The target is a bacterial PaaI family thioesterase.

Target sequence: MDVRTHRAIDHQRCGTPESVGEGTASVSLVPDPRMAADEHGLVHGGFVFGLADHAAMLAINEPTVVLGSAQVRLTAPVRVGQRLLATATLAERTGKRHEVDVEVRAGDTVVLTGRMTCFVPPRHVLASKTPNAPKEDTP

Starting nanobody, numbered sequentially along the chain: QVQLVESGGGLVQAGGSLRLSCAASGSTSGALARGWYRQAPGKQRELVAAIFKGGDIVYADSVKGRFTLSRDNAKNTVYLQMNSLKPEDTAVYYCNVLIGRYYWGQGTQVTVSS

The predicted pose of the binder on its target:
């Protein structure tokens, strides 16, 4: 399994890669109590989203990939201790824009579905321009 | 602020049972959750079981049906009853309290031989 992006991500909070193929990926997570939103162990939906996003980034698996936007539905609650599996499949590619379908399951129960709109720019989005003040580079 | 002491670990044959104890000294009145984690060599520490302030008890899928978490509030102690033990349950088991952040015990070794 050749993971080429998001290599510094926290697997305990954002899931562990299980498979990476051409246009596909899966990522698993067992939520722990720090992800609970309340005194009952309900998992905060942001962690379910973060798991799905991680899988989408790996389905593209380019070093510079970033998320642009997402449409998701959280379709069932998740409790701490339930093993989650996110699966992602590349649906469309148009230039640098990639559309990825995502699903997260707890066993047989779907807990999130959605589509991520991702981009693969030519350079890392945090790469700063050389801080050469413009030298009056006028023609 | 809170100290946790595990006991009850050891060597056991596959199919056997162990009961772990975690006694807390200091206040646990603000705890959101108390429970057990484990770490096998070369692996990340993982949740085993936790009891939440609201009374809910959660288990990792890999131990559900075999392990039972309980507590004795008078002794400020939580217990993990581990039945039907498998070699893959071999790990250092850590008890844990969540009060804004995690507080950890020293760990107790559980070794399950085939």

All structures and effects on binding described here are computational predictions, not experimental measurements.

The first round makes A33L/L98Q in the nanobody, and the variant ranks far worse than the starting design. A33 in CDR1 rests against the target's P33, while L98 in CDR3 covers both that proline and the neighboring R34. The variant cannot be placed reliably on the target. Leucine may crowd the proline, or glutamine may be too polar for this patch, but the pair cannot tell us which. The starting design remains the baseline.

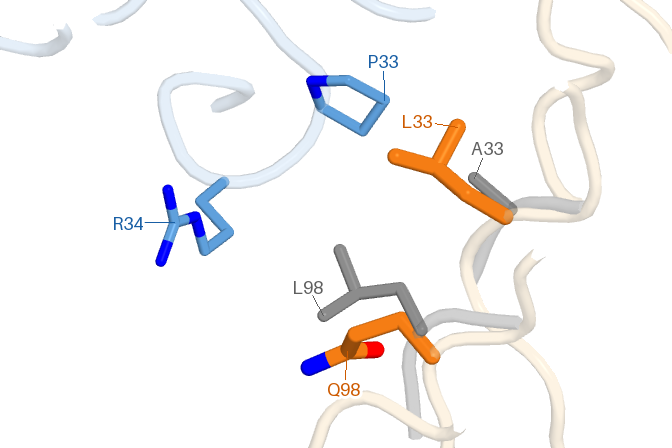
A33L/L98Q is laid onto the earlier design's pose beside target P33 and R34, with old side chains in gray, new ones in orange and target residues in blue. Dashes in these pictures mark polar contacts in a single prediction; some don't hold up in repeat predictions, and the text doesn't count them.

Round two tries Y59N in CDR2, and the calculation favors it. Tyrosine only grazes the target's G81, and the smaller, polar asparagine does the same, so the contacts at this position do not explain the gain. Y59N enters the baseline.

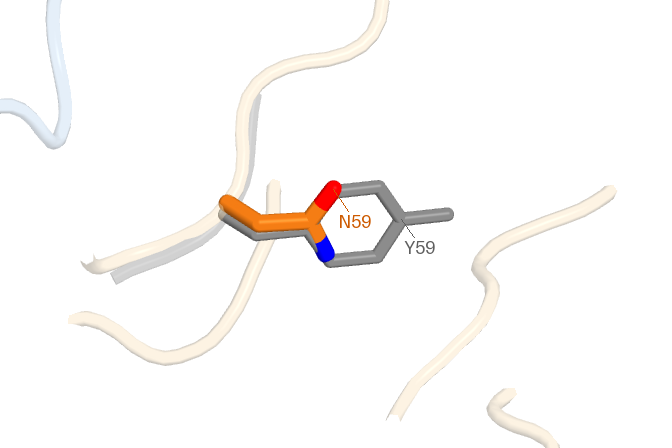
Y59N is shown with no target residue near enough to be drawn.

With G54L/D56S, both in CDR2, the modelled interface deteriorates sharply. In the baseline, G54 forms a backbone-to-backbone hydrogen bond with target E39. D56 lies against target H40, hydrogen-bonds to it and makes a salt bridge with target R79. Serine is shorter than aspartate and uncharged, while leucine adds bulk and restricts a flexible backbone. Either could matter, and with no trustworthy model of the complex the pair is dropped.

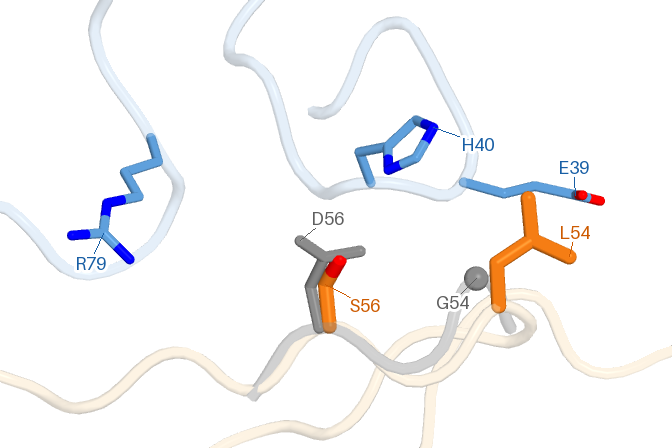
G54L/D56S is shown with target E39, H40 and R79.

F52I, alone in round four, is strongly disfavored. This CDR2 phenylalanine sits at the center of the interface, contacting the target's P33, A36, E39, H40, G41 and V80. With isoleucine, the calculation finds no dependable binding position. Both side chains are hydrophobic, so shape is the likely issue: a shorter residue that branches close to the backbone may not reach into the space the flat ring fills. F52 stays.

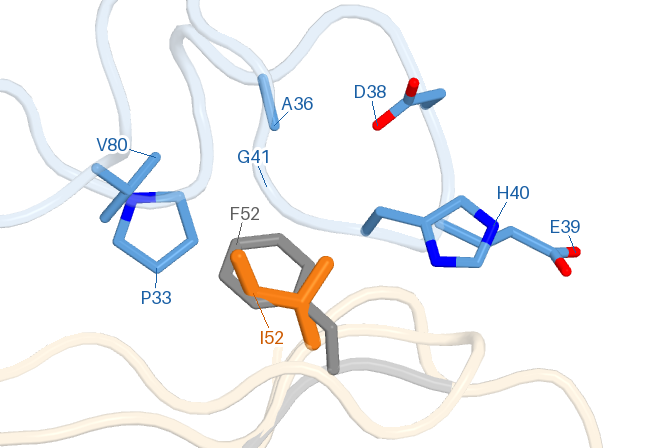
F52I is overlaid on the earlier design's pose among target P33, A36, E39, H40, G41 and V80.

Next comes D56T/L98F, which ranks far below the baseline. Threonine removes the carboxylate that engages target H40 and R79, and phenylalanine puts a larger, stiffer group where leucine meets target P33 and R34. The variant's placement is too uncertain to read contacts from. Both positions have now appeared in heavy losses, but always with a second mutation, so neither is shown to be indispensable. The baseline is unchanged.

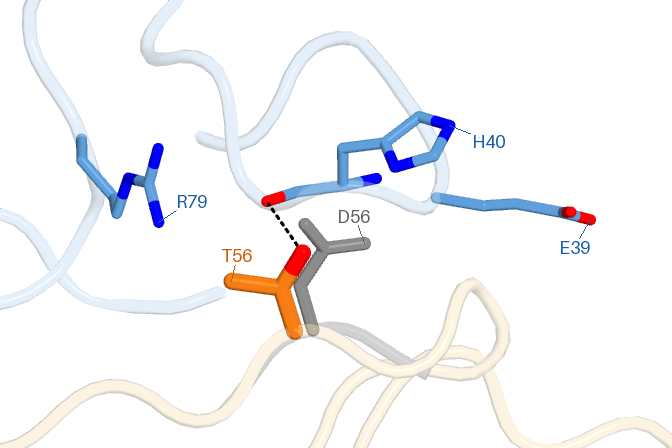
D56T is shown near target E39, H40 and R79.

F52W is predicted to bind much more weakly in round six, with no reliable arrangement of the two proteins. Tryptophan keeps the aromatic character of phenylalanine, but its double ring is wider and carries a polar NH. Together with F52I, this suggests that the site bounded by target P33, H40, G41 and V80 is selective for size and shape. Phenylalanine is retained.

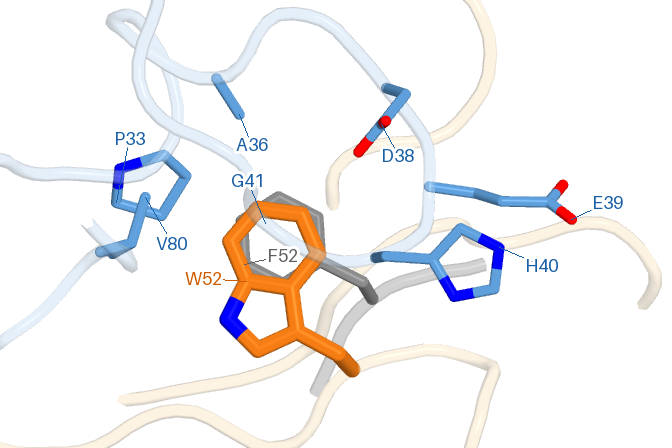
F52W is shown with target P33, A36, E39, H40, G41 and V80.

The pair F52M/G54R leaves the ranking about level. Methionine still touches target P33, H40 and G41, though it loses A36, E39 and V80. Its flexible, unbranched chain may adapt where isoleucine and tryptophan do not. Arginine keeps the backbone hydrogen bond to target E39 and adds side-chain contact with E39 and H40. A gain at one position could be masking a loss at the other, and neither mutation is carried forward from this round.

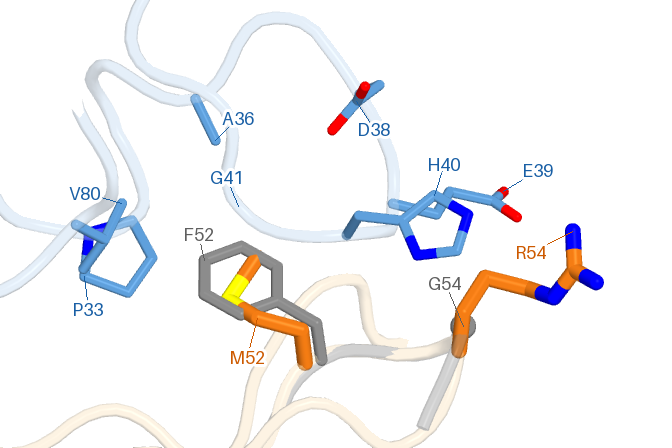
F52M/G54R is shown with target P33, A36, E39, H40, G41 and V80.

Round eight combines V58G/Y102F, and the modelled interface improves. In CDR2, valine sits against target V80, which glycine only brushes. In CDR3, tyrosine hydrogen-bonds to target D32 and leans on R34. Phenylalanine gives up that bond, stays against R34 and also reaches target P33. Meanwhile the nanobody's framework Y37 gains a hydrogen bond to target D32, so the aspartate still has a partner. Relief of crowding near V80 and a better fit for the ring are both plausible, and the credit cannot be divided. Both mutations join the baseline.

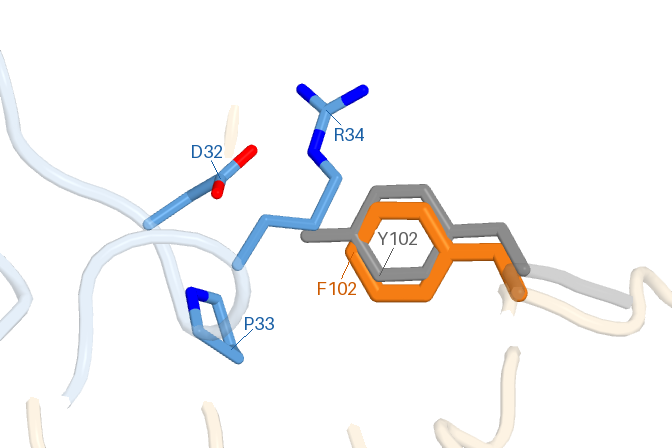
Y102F is shown beside target D32, P33 and R34.

D56Y makes no appreciable difference to the ranking. In the current baseline, aspartate touches and hydrogen-bonds to target H40. Tyrosine loses that bond but spreads across H40, R79 and V80 and hydrogen-bonds to the V80 backbone. Elsewhere, the nanobody's framework D61 loses its hydrogen bonds to the backbone of target G81 and R83, so gains and losses may cancel. A negative charge is evidently not required at position 56, but D56 stays.

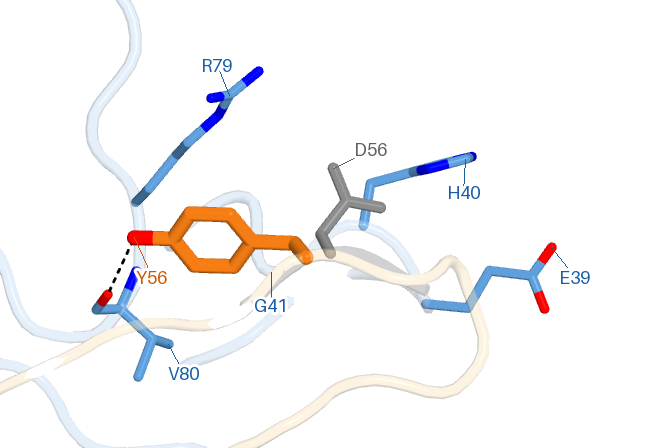
D56Y is shown with target E39, H40, G41, R79 and V80.

In round ten, the CDR2 pair A50V/K53N ranks worse. Valine touches target P33 just as alanine does, whereas asparagine scarcely reaches target E39, which the longer, positively charged lysine lies against. The framework also loses its hold on target D32: Y37 no longer touches or hydrogen-bonds to it, and L47 loses contact too. Extra bulk at position 50 may push this face away, though the loss of lysine could contribute as well. Neither mutation is kept.

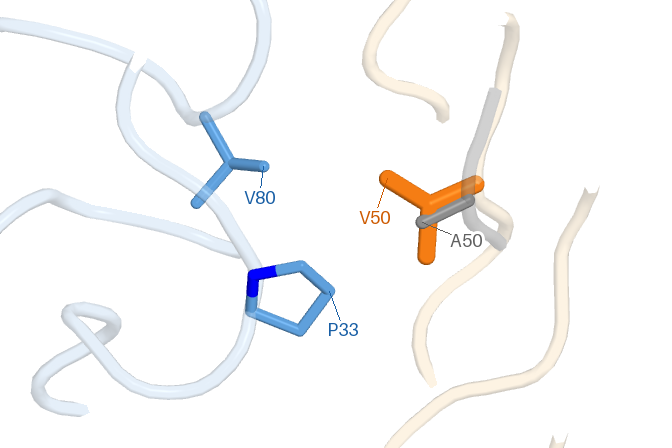
A50V is shown with target P33 and V80.

For G54N/N59L, the calculation shows no real preference over the baseline. Asparagine at position 54 trades glycine's backbone hydrogen bond to target E39 for contact and a hydrogen bond with H40, possibly an even exchange. Position 59 remains peripheral: asparagine skims target V80, G81 and Q82, and leucine skims only V80 and G81. The baseline carries on as it is.

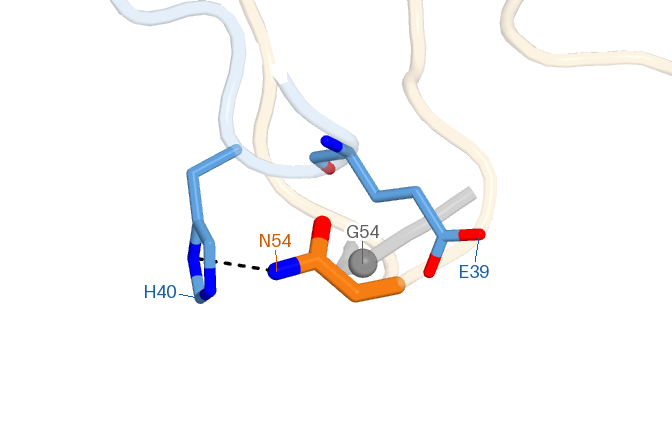
G54N is shown next to target E39 and H40.

A33P/G58F is heavily disfavored in round twelve, and the complex cannot be modelled with confidence. The nanobody's A33 provides a small contact with target P33, and proline there would constrain the backbone and remove its NH. Phenylalanine introduces a large ring where glycine lies just within reach of target V80. Either distortion or crowding could account for the result, and the pair is discarded.

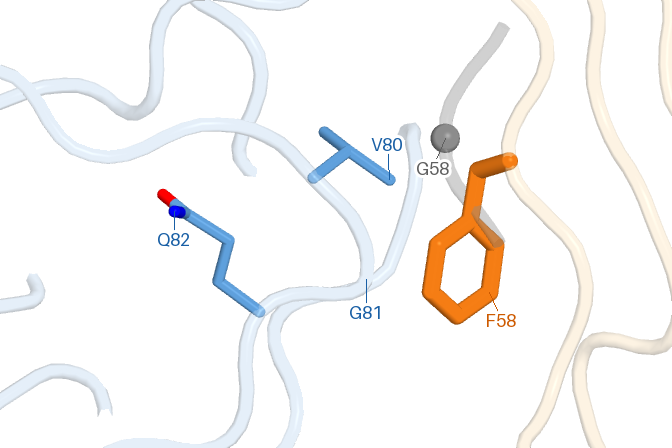
G58F is shown near target V80, G81 and Q82.

G54R, now on its own, is predicted to bind more tightly. The backbone hydrogen bond to target E39 survives, while the new side chain runs along E39 and H40 and forms a salt bridge with E39. A long, positive residue suits this acidic loop, adding to the existing interaction without displacing it. The gain also hints that methionine carried a cost in F52M/G54R, although that round used a different baseline. G54R is adopted.

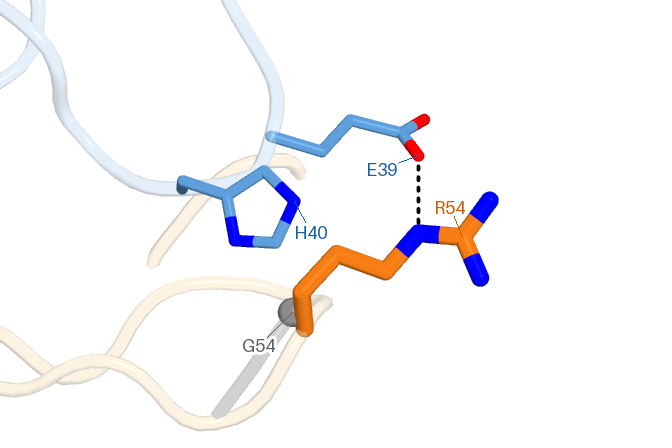
G54R is shown with target E39 and H40.

Round fourteen tests G58N, which ranks far worse. Asparagine makes fuller contact with target V80 than glycine does, yet it brings a polar amide against a hydrophobic side chain, probably at a cost in space and lost hydration. That reading fits the earlier designs, in which valine is tolerated, glycine is part of a gain and phenylalanine is part of a heavy loss. G58 stays.

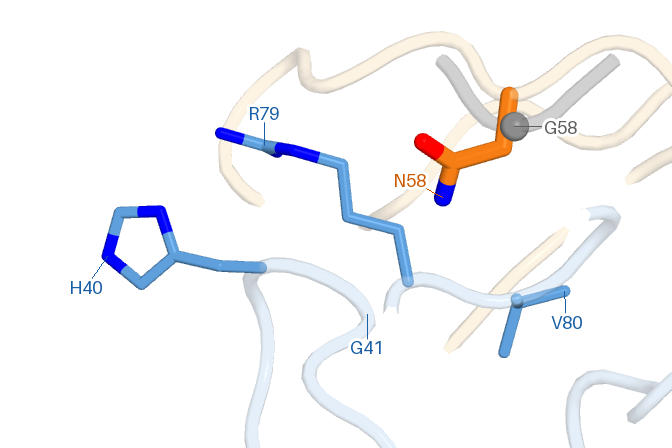
G58N is shown with target H40, G41, R79 and V80.

Under L32A/F52I, the modelled interface deteriorates severely, leaving no credible placement for the nanobody. Alanine shortens the CDR1 leucine that lies along target E39, and isoleucine again replaces the central ring that spans target P33 to V80. F52I alone caused a similar loss on an earlier baseline, so little can be concluded about L32A. Neither is adopted.

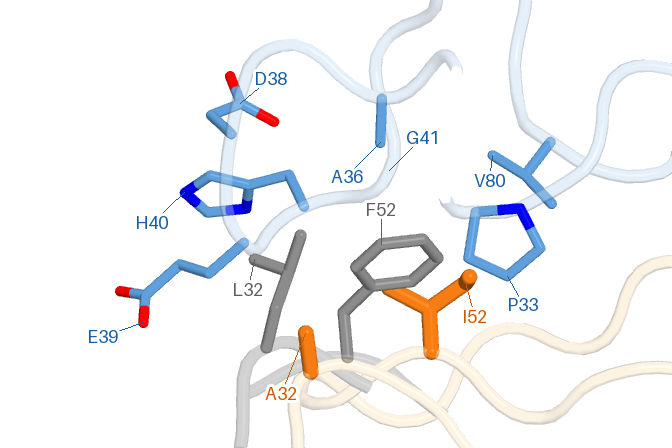
L32A/F52I is shown with target P33, A36, E39, H40, G41 and V80.

The best design overall carries G54R/V58G/Y59N/Y102F. It ranks far better than the starting nanobody, and its interface is predicted with confidence.

Final sequence: QVQLVESGGGLVQAGGSLRLSCAASGSTSGALARGWYRQAPGKQRELVAAIFKRGDIGNADSVKGRFTLSRDNAKNTVYLQMNSLKPEDTAVYYCNVLIGRFYWGQGTQVTVSS

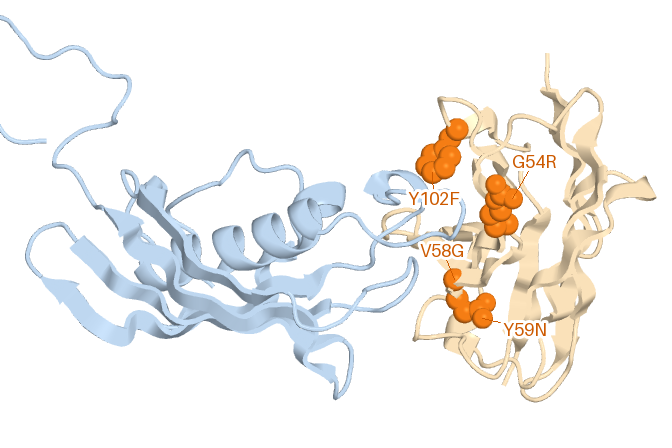
The whole final complex is shown with the target in pale blue, the nanobody in pale orange and the side chains that differ from the start as orange spheres.

Against this target, the predictions favor a binder built around phenylalanine at position 52, seated among target P33, A36, E39, H40, G41 and V80. Isoleucine and tryptophan should be avoided there, and methionine holds level only in company with G54R. Target E39 is best served by long, positive side chains: the nanobody's K53 and R54 both form salt bridges with it, supported by the backbone hydrogen bond from position 54 and by contact from L32. At target H40, the nanobody's D56 supplies a hydrogen bond, and tyrosine is a comparable alternative.

Around target P33 and R34, the favored surface is nonpolar, with small A33 and A50 and larger L98 and F102 on the nanobody. Changes at its positions 33, 50 and 98 all accompany losses, though only in pairs, so keeping them is a precaution. The framework contributes too, with Y37 and L47 meeting target D32, and D61 hydrogen-bonding to the backbone of target G81 and R83. Beside target V80, the calculation favors glycine at binder position 58, argues against asparagine and, less directly, against a bulky ring. Asparagine is preferred to tyrosine at the peripheral position 59, for reasons the contacts do not reveal.